The target is TsaE, a tRNA threonylcarbamoyladenosine biosynthesis protein from a Spirochaetales bacterium, or possibly one domain of it. The site is a patch of strands, helical turns and loops, faced by a 66-residue minibinder with two helices. Nothing here has been tested at the bench: the structures and all effects on binding are a model's predictions.

Target sequence: MTTEILPDLKALRNFGKRFAKGLAPGAIVLLDGPLGSGKTTLCQILAQELGVAELLSSPSYALIQEYSGRCPVFHMDLYRLGGEEEFELIGGPEYLDCGGICLIEWGQRLGRSFWGPEVLTIELDFQERGRIVRWQGARP

Starting binder: NLEELKRRLKAVVEQIKELTREKVAVYFKYGGDVPEEIVEEYARKLGALNEEKERIFEEYFEEKAR

This is the structural model for those sequences.
Amino acid sequence: MTTEILPDLKALRNFGKRFAKGLAPGAIVLLDGPLGSGKTTLCQILAQELGVAELLSSPSYALIQEYSGRCPVFHMDLYRLGGEEEFELIGGPEYLDCGGICLIEWGQRLGRSFWGPEVLTIELDFQERGRIVRWQGARP
Amino acid sequence: NLEELKRRLKAVVEQIKELTREKVAVYFKYGGDVPEEIVEEYARKLGALNEEKERIFEEYFEEKAR
């Protein structure tokens, strides 16, 4: 587990660019942190580095948005889900296993035991000025 | 009513699953250099299905909250 202080948006972009270089098809990235911590912004940065041309929007109403970069990219926001059963109902597990890259906000809604050890994790939080990021599993 | 919404949702999700698997396979076949027109065709088909899934899930969520 690695920690880095991100004093501004430029630092967040640079972190996202570095993190994306380690992503391969089939990767699952869990982004965690409080509302407003920058999870969706980081997802936008990661997707851009993966070659996605359109700007990612929050998938809160859609829950899962599909994009095309150098491989398929799936952006999920699980905030509204009650749990694993509803994740199955919306077809969520298929995206984890099909060979694209998943960027998942609020993955803890499914419980910690749902996610295997191979997932990549990014935790964002507020800092006095800017953000602090904790991350694990990049470029395994 | 929840059961009917679940059935409709499952039907749309199955169509999405099939197309998504095809899309990923196409990306692997082309090594990521998929012709633009093929990318756009999958985006159009999946976009329409995902819009329908969205509508059904919103109805499901509203009904469940009652």

Each candidate is made from the baseline, the best design so far, and compared with it. Mutations always belong to the binder.

## Candidate 1

What happens with K6F in helix 1?

Prediction: It ranks worse, so the starting design remains the baseline. K6 lies against the target's L89. Phenylalanine might seem a natural partner for leucine, but the complex can no longer be modelled confidently, leaving the cause unclear.

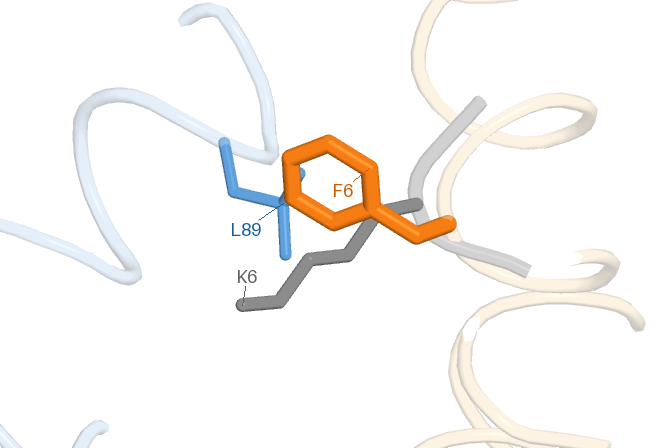
K6F beside target L89, with the old side chain gray, the new one orange and target residues blue. Each close-up shows one of several predicted models, with close polar atoms joined by dashes; some don't hold up in repeat predictions, and the text doesn't count them.

## Candidate 2

How does K17Y/R21Y fare in helix 1?

Prediction: The pair ranks worse and is dropped. Both original residues touch the target's E94, R21 through a salt bridge. With the tyrosines, the binder's placement becomes uncertain. Losing positive charge or adding bulk could be responsible, at either position.

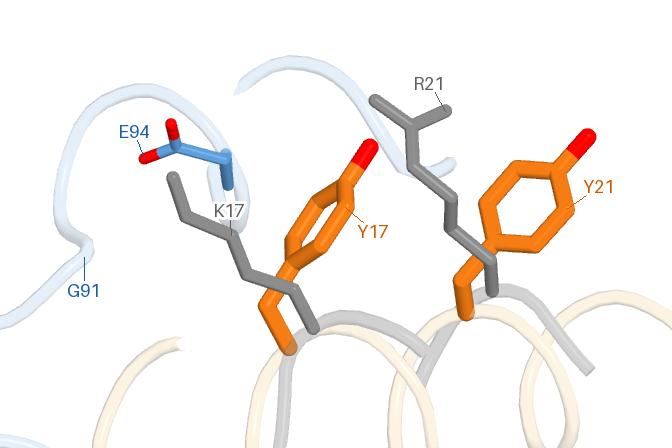
K17Y/R21Y with target G91 and E94.

## Candidate 3

What does Y27F do in helix 1?

Prediction: The ranking holds about level, and the baseline stays. Y27 hydrogen-bonds to the target's S68 and covers R70, C71 and P72. Phenylalanine cannot make that bond but rests against S68, C71 and P72, suggesting that the ring matters more than the hydroxyl.

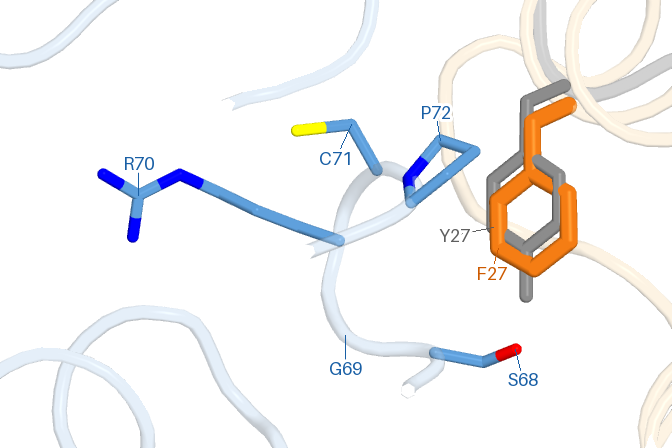
Y27F with target residues S68 through P72.

## Candidate 4

And L46I, in helix 2?

Prediction: It ranks about the same and is not kept. Either hydrophobic side chain leans on the target's E66. Meanwhile, binder K23 trades its hydrogen bond to target S68 for a salt bridge with E66.

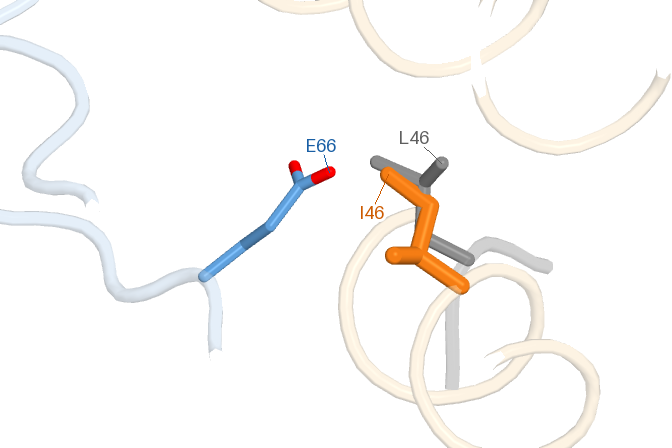
L46I beside target E66.

## Candidate 5

What follows from A43D in helix 2?

Prediction: This ranks better and becomes the baseline. Alanine has no lasting contact with the target, whereas aspartate, a good hydrogen-bond acceptor, reaches its S68. That bond plausibly explains the gain, which comes despite binder Y27 losing its own bond to S68 and binder R21 and E58 losing salt bridges to target E94 and R80.

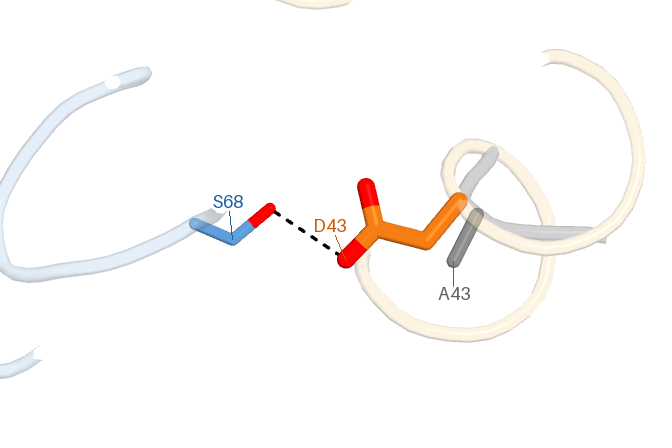
A43D beside target S68.

## Candidate 6

How does helix 1 respond to L9Y?

Prediction: The design ranks far worse, and leucine stays. L9 meets the target's L89 in a nonpolar contact. The tyrosine variant yields no reliable complex, perhaps because a large ring with a polar tip fits this spot poorly.

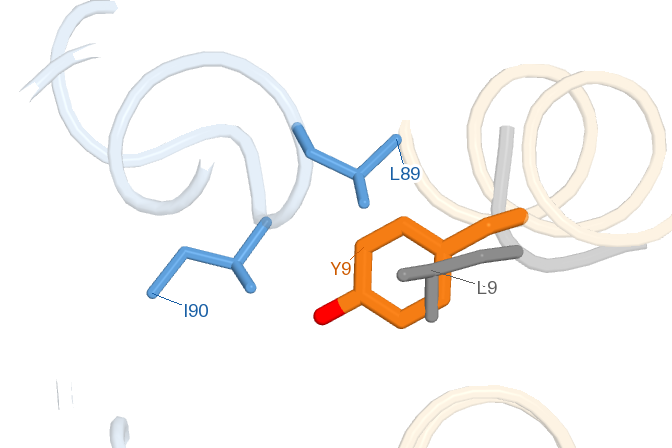
L9Y with target L89 and I90.

## Candidate 7

What about L9E/V13A/Y60M, spanning both helices?

Prediction: Together they rank far worse and are discarded. In the baseline, L9 touches the target's L89, V13 touches I90, and Y60 lies against L89 and E86, hydrogen-bonding to the latter. The variant cannot be placed with confidence. Adding charge and thinning the cover over a hydrophobic patch is a likely cause, though no single mutation can be blamed.

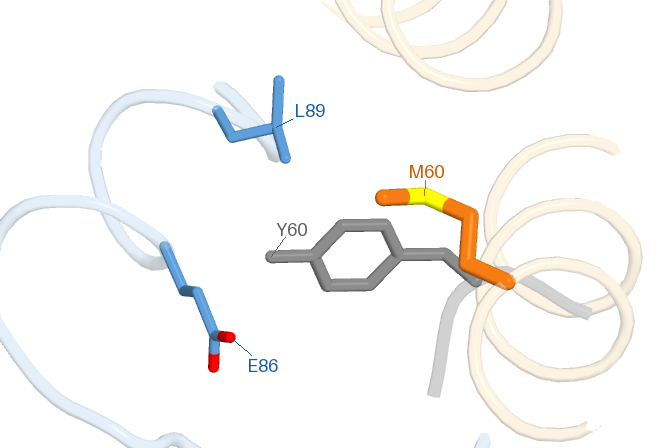
Y60M with target E86 and L89, the variant laid onto the earlier design's pose.

## Candidate 8

Where does E40A/E54D in helix 2 lead?

Prediction: To a design that ranks better and takes over as the baseline. Position 40 stays clear of the target either way. E54 touches the target's Y61 and A62, while the shorter aspartate keeps only A62. Binder R21 and E58 recover their salt bridges, and K53 loses a hydrogen bond to the backbone of target I90. The restored bridges may help, but the mutations' shares cannot be separated.

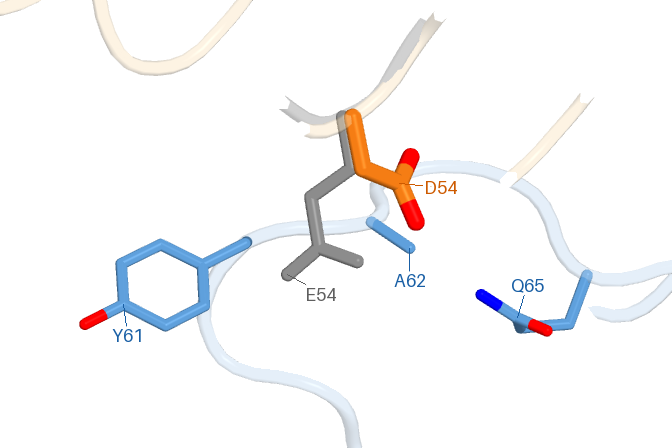
E54D with target Y61, A62 and Q65.

## Candidate 9

What is the effect of V13Y in helix 1?

Prediction: It ranks far worse and is set aside. The compact valine sits against the target's I90, and with tyrosine the model finds no dependable arrangement. Crowding is a reasonable guess.

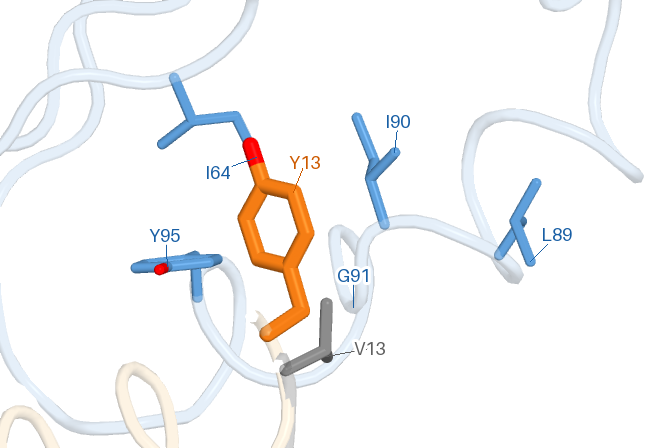
V13Y with target I64, L89, I90, G91 and Y95.

## Candidate 10

How does Y27F/K53R, one mutation in each helix, compare?

Prediction: It ranks better, and both mutations carry forward. F27 gives up the tyrosine's hydrogen bond, by now to the backbone of target G69, but still covers R70, C71 and P72. R53 keeps the lysine's bond to the backbone of target I64 and adds contact with I90. Binder D54 and F57 also reach target L63 and L81 respectively, while Y60 loses its bond to target E86. Y27F alone changed little on an earlier baseline, which points toward the longer arginine without proving its role.

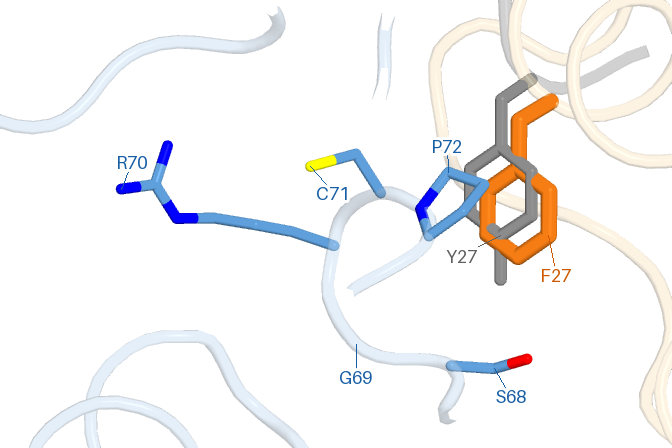
Y27F with target residues S68 through P72.

## Candidate 11

What comes of Y60F in helix 2?

Prediction: The ranking is essentially unchanged, so tyrosine is retained. Both rings lie against the target's E86 and L89, although binder K6 loses a salt bridge to target E85. The hydroxyl, no longer bonded to E86 in this baseline, appears dispensable.

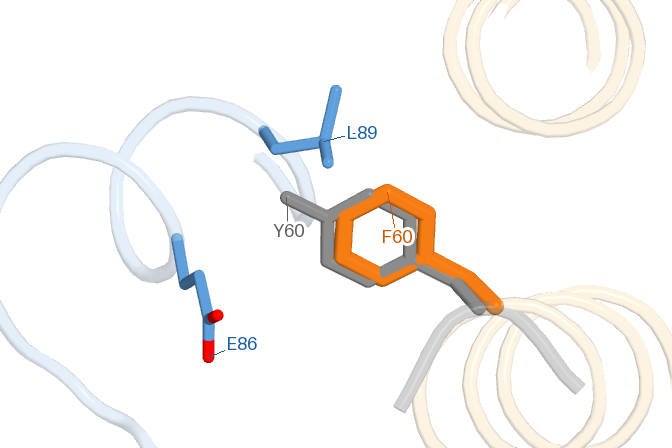
Y60F with target E86 and L89.

## Candidate 12

How about N50T in helix 2?

Prediction: Threonine ranks better and joins the baseline. Like asparagine here, it only grazes the target's I64, E66 and Y95, so its own contacts do not explain the gain. The effect may be indirect: binder R53 gains a hydrogen bond to target Y95, although K6 loses its bridge to target E85 and Y60 its contact with target E86.

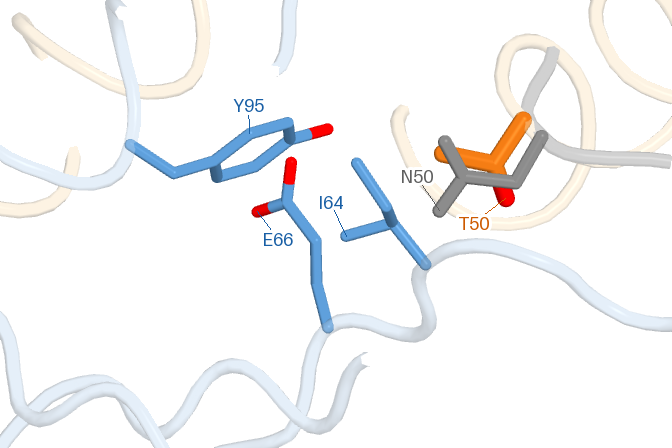
N50T with target I64, E66 and Y95.

## Candidate 13

What does A11V do in helix 1?

Prediction: It ranks about level and is left out. Neither residue engages the target, so the added hydrophobic bulk presumably has nothing to work on.

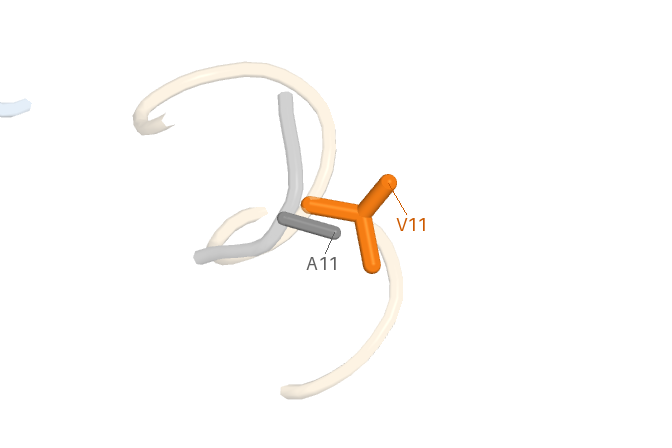
A11V, with no target residue close enough to be drawn.

## Candidate 14

What results from E14H/K17I/E58A, across both helices?

Prediction: The trio ranks better and forms the new baseline. Position 14 remains out of contact, and position 58 goes from brushing the target's R80 to brushing Y61. I17 surrenders the lysine's salt bridge to target E94 but rests against both E94 and Y95. Binder K6 regains its bridge to target E85, while K23 loses a bond to the backbone of target Y67 and F57 leaves target L81. Nonpolar contact with the Y95 ring could be the benefit, but K17I is never tested alone.

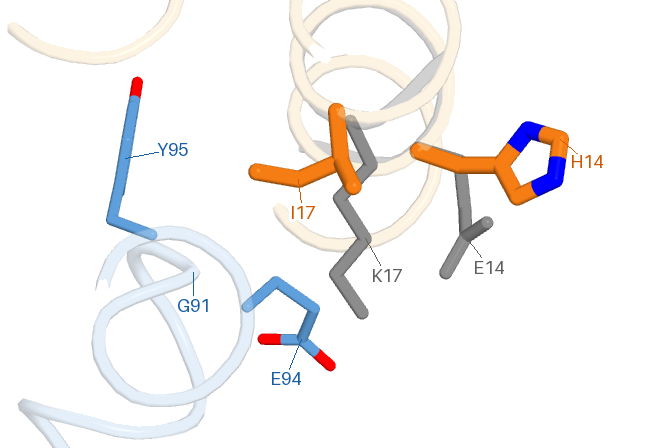
K17I and E14H with target G91, E94 and Y95.

## Candidate 15

How does K23I fare in helix 1?

Prediction: It ranks far worse, and lysine is kept. K23 lies along the target's P72 and hydrogen-bonds to S68. Isoleucine, shorter and nonpolar, cannot form that bond and scarcely reaches P72; binder R53 also loses contact with target I90. This position seems to need both length and a polar tip.

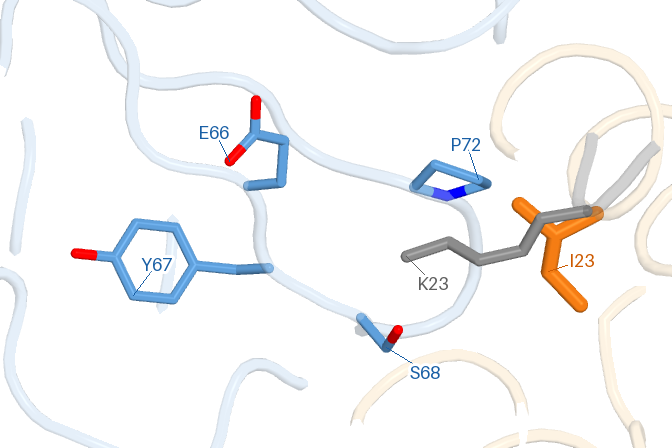
K23I with target E66, Y67, S68 and P72.

## Candidate 16

What happens with F61E/E62I in helix 2?

Prediction: The two rank about the same as the baseline, which stands. F61 only skims the target's R80. Glutamate forms a salt bridge with it but also approaches the negative target E86, so attraction and repulsion may cancel. Position 62 stays out of contact.

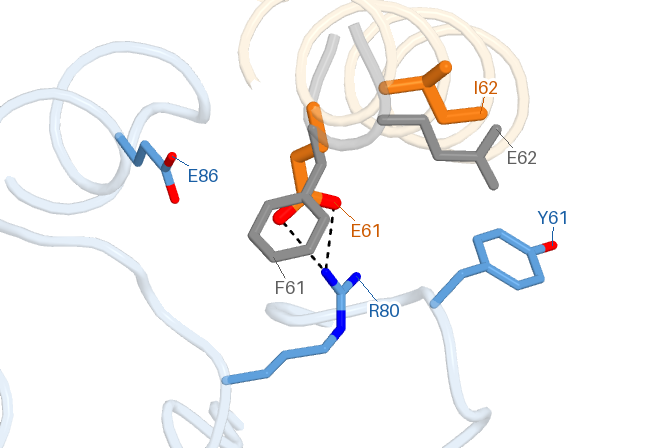
F61E/E62I with target Y61, R80 and E86.

## Candidate 17

And L9Y/R53W, one mutation in each helix?

Prediction: This ranks far worse and is not adopted. Y9 touches the target's I90 as well as L89. W53 touches target A62 and I90 but loses the arginine's hydrogen bonds to Y95 and the I64 backbone. New contacts appear elsewhere, including a bridge from binder K23 to target E66, while binder K6, L46 and F57 part from target L89, E66 and E86 respectively. The bulky rings may be shifting the interface. L9Y alone fared similarly on an earlier baseline, so the cost of R53W is unknown.

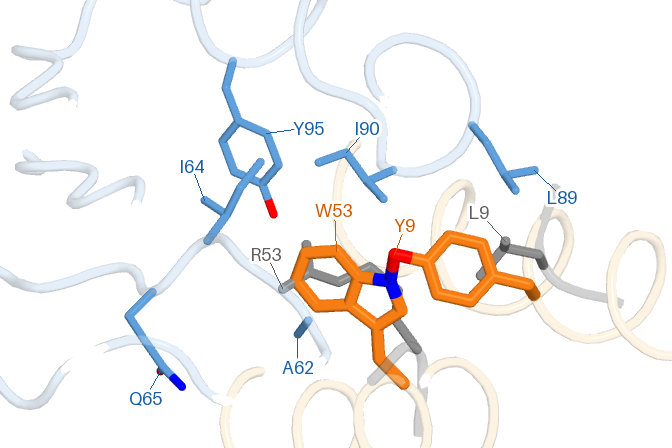
L9Y/R53W with target A62, I64, Q65, L89, I90 and Y95.

## What this target wants

The best design overall is candidate 14, which carries E14H/K17I/Y27F/E40A/A43D/N50T/K53R/E54D/E58A. It ranks far better than the start, and its interface is predicted with confidence.

Final binder: NLEELKRRLKAVVHQIIELTREKVAVFFKYGGDVPEEIVAEYDRKLGALTEERDRIFAEYFEEKAR

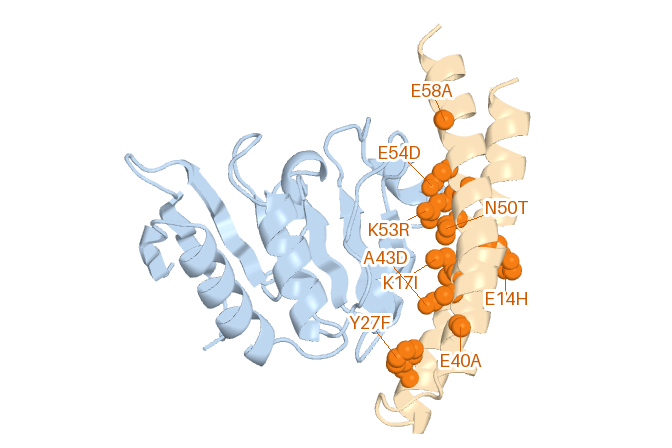
The final complex, with the target pale blue, the binder pale orange and side chains that differ from the start as orange spheres.

The predictions favor hydrophobic cover over the target's L89 and I90: compact aliphatic residues at binder positions 9 and 13, supported by rings at 57 and 60. Binder I17 extends this cover to target Y95, while V24 and a ring at 27 sit over target P72. The rings at 27 and 60 appear not to need a hydroxyl.

Around this core, the favored contacts are polar. Binder K23 and D43 hydrogen-bond to the target's S68, and T20 to E66. Binder R53 bonds to target Y95 and the I64 backbone, with threonine preferred over asparagine nearby at 50. Binder K6 and K64 meet the acidic target E85, and K64 also reaches E86.

The predictions argue against phenylalanine at binder position 6, tyrosine at 9 or 13, paired tyrosines at 17 and 21, and isoleucine at 23. They also disfavor combining added charge with lost bulk over the target's L89 and I90.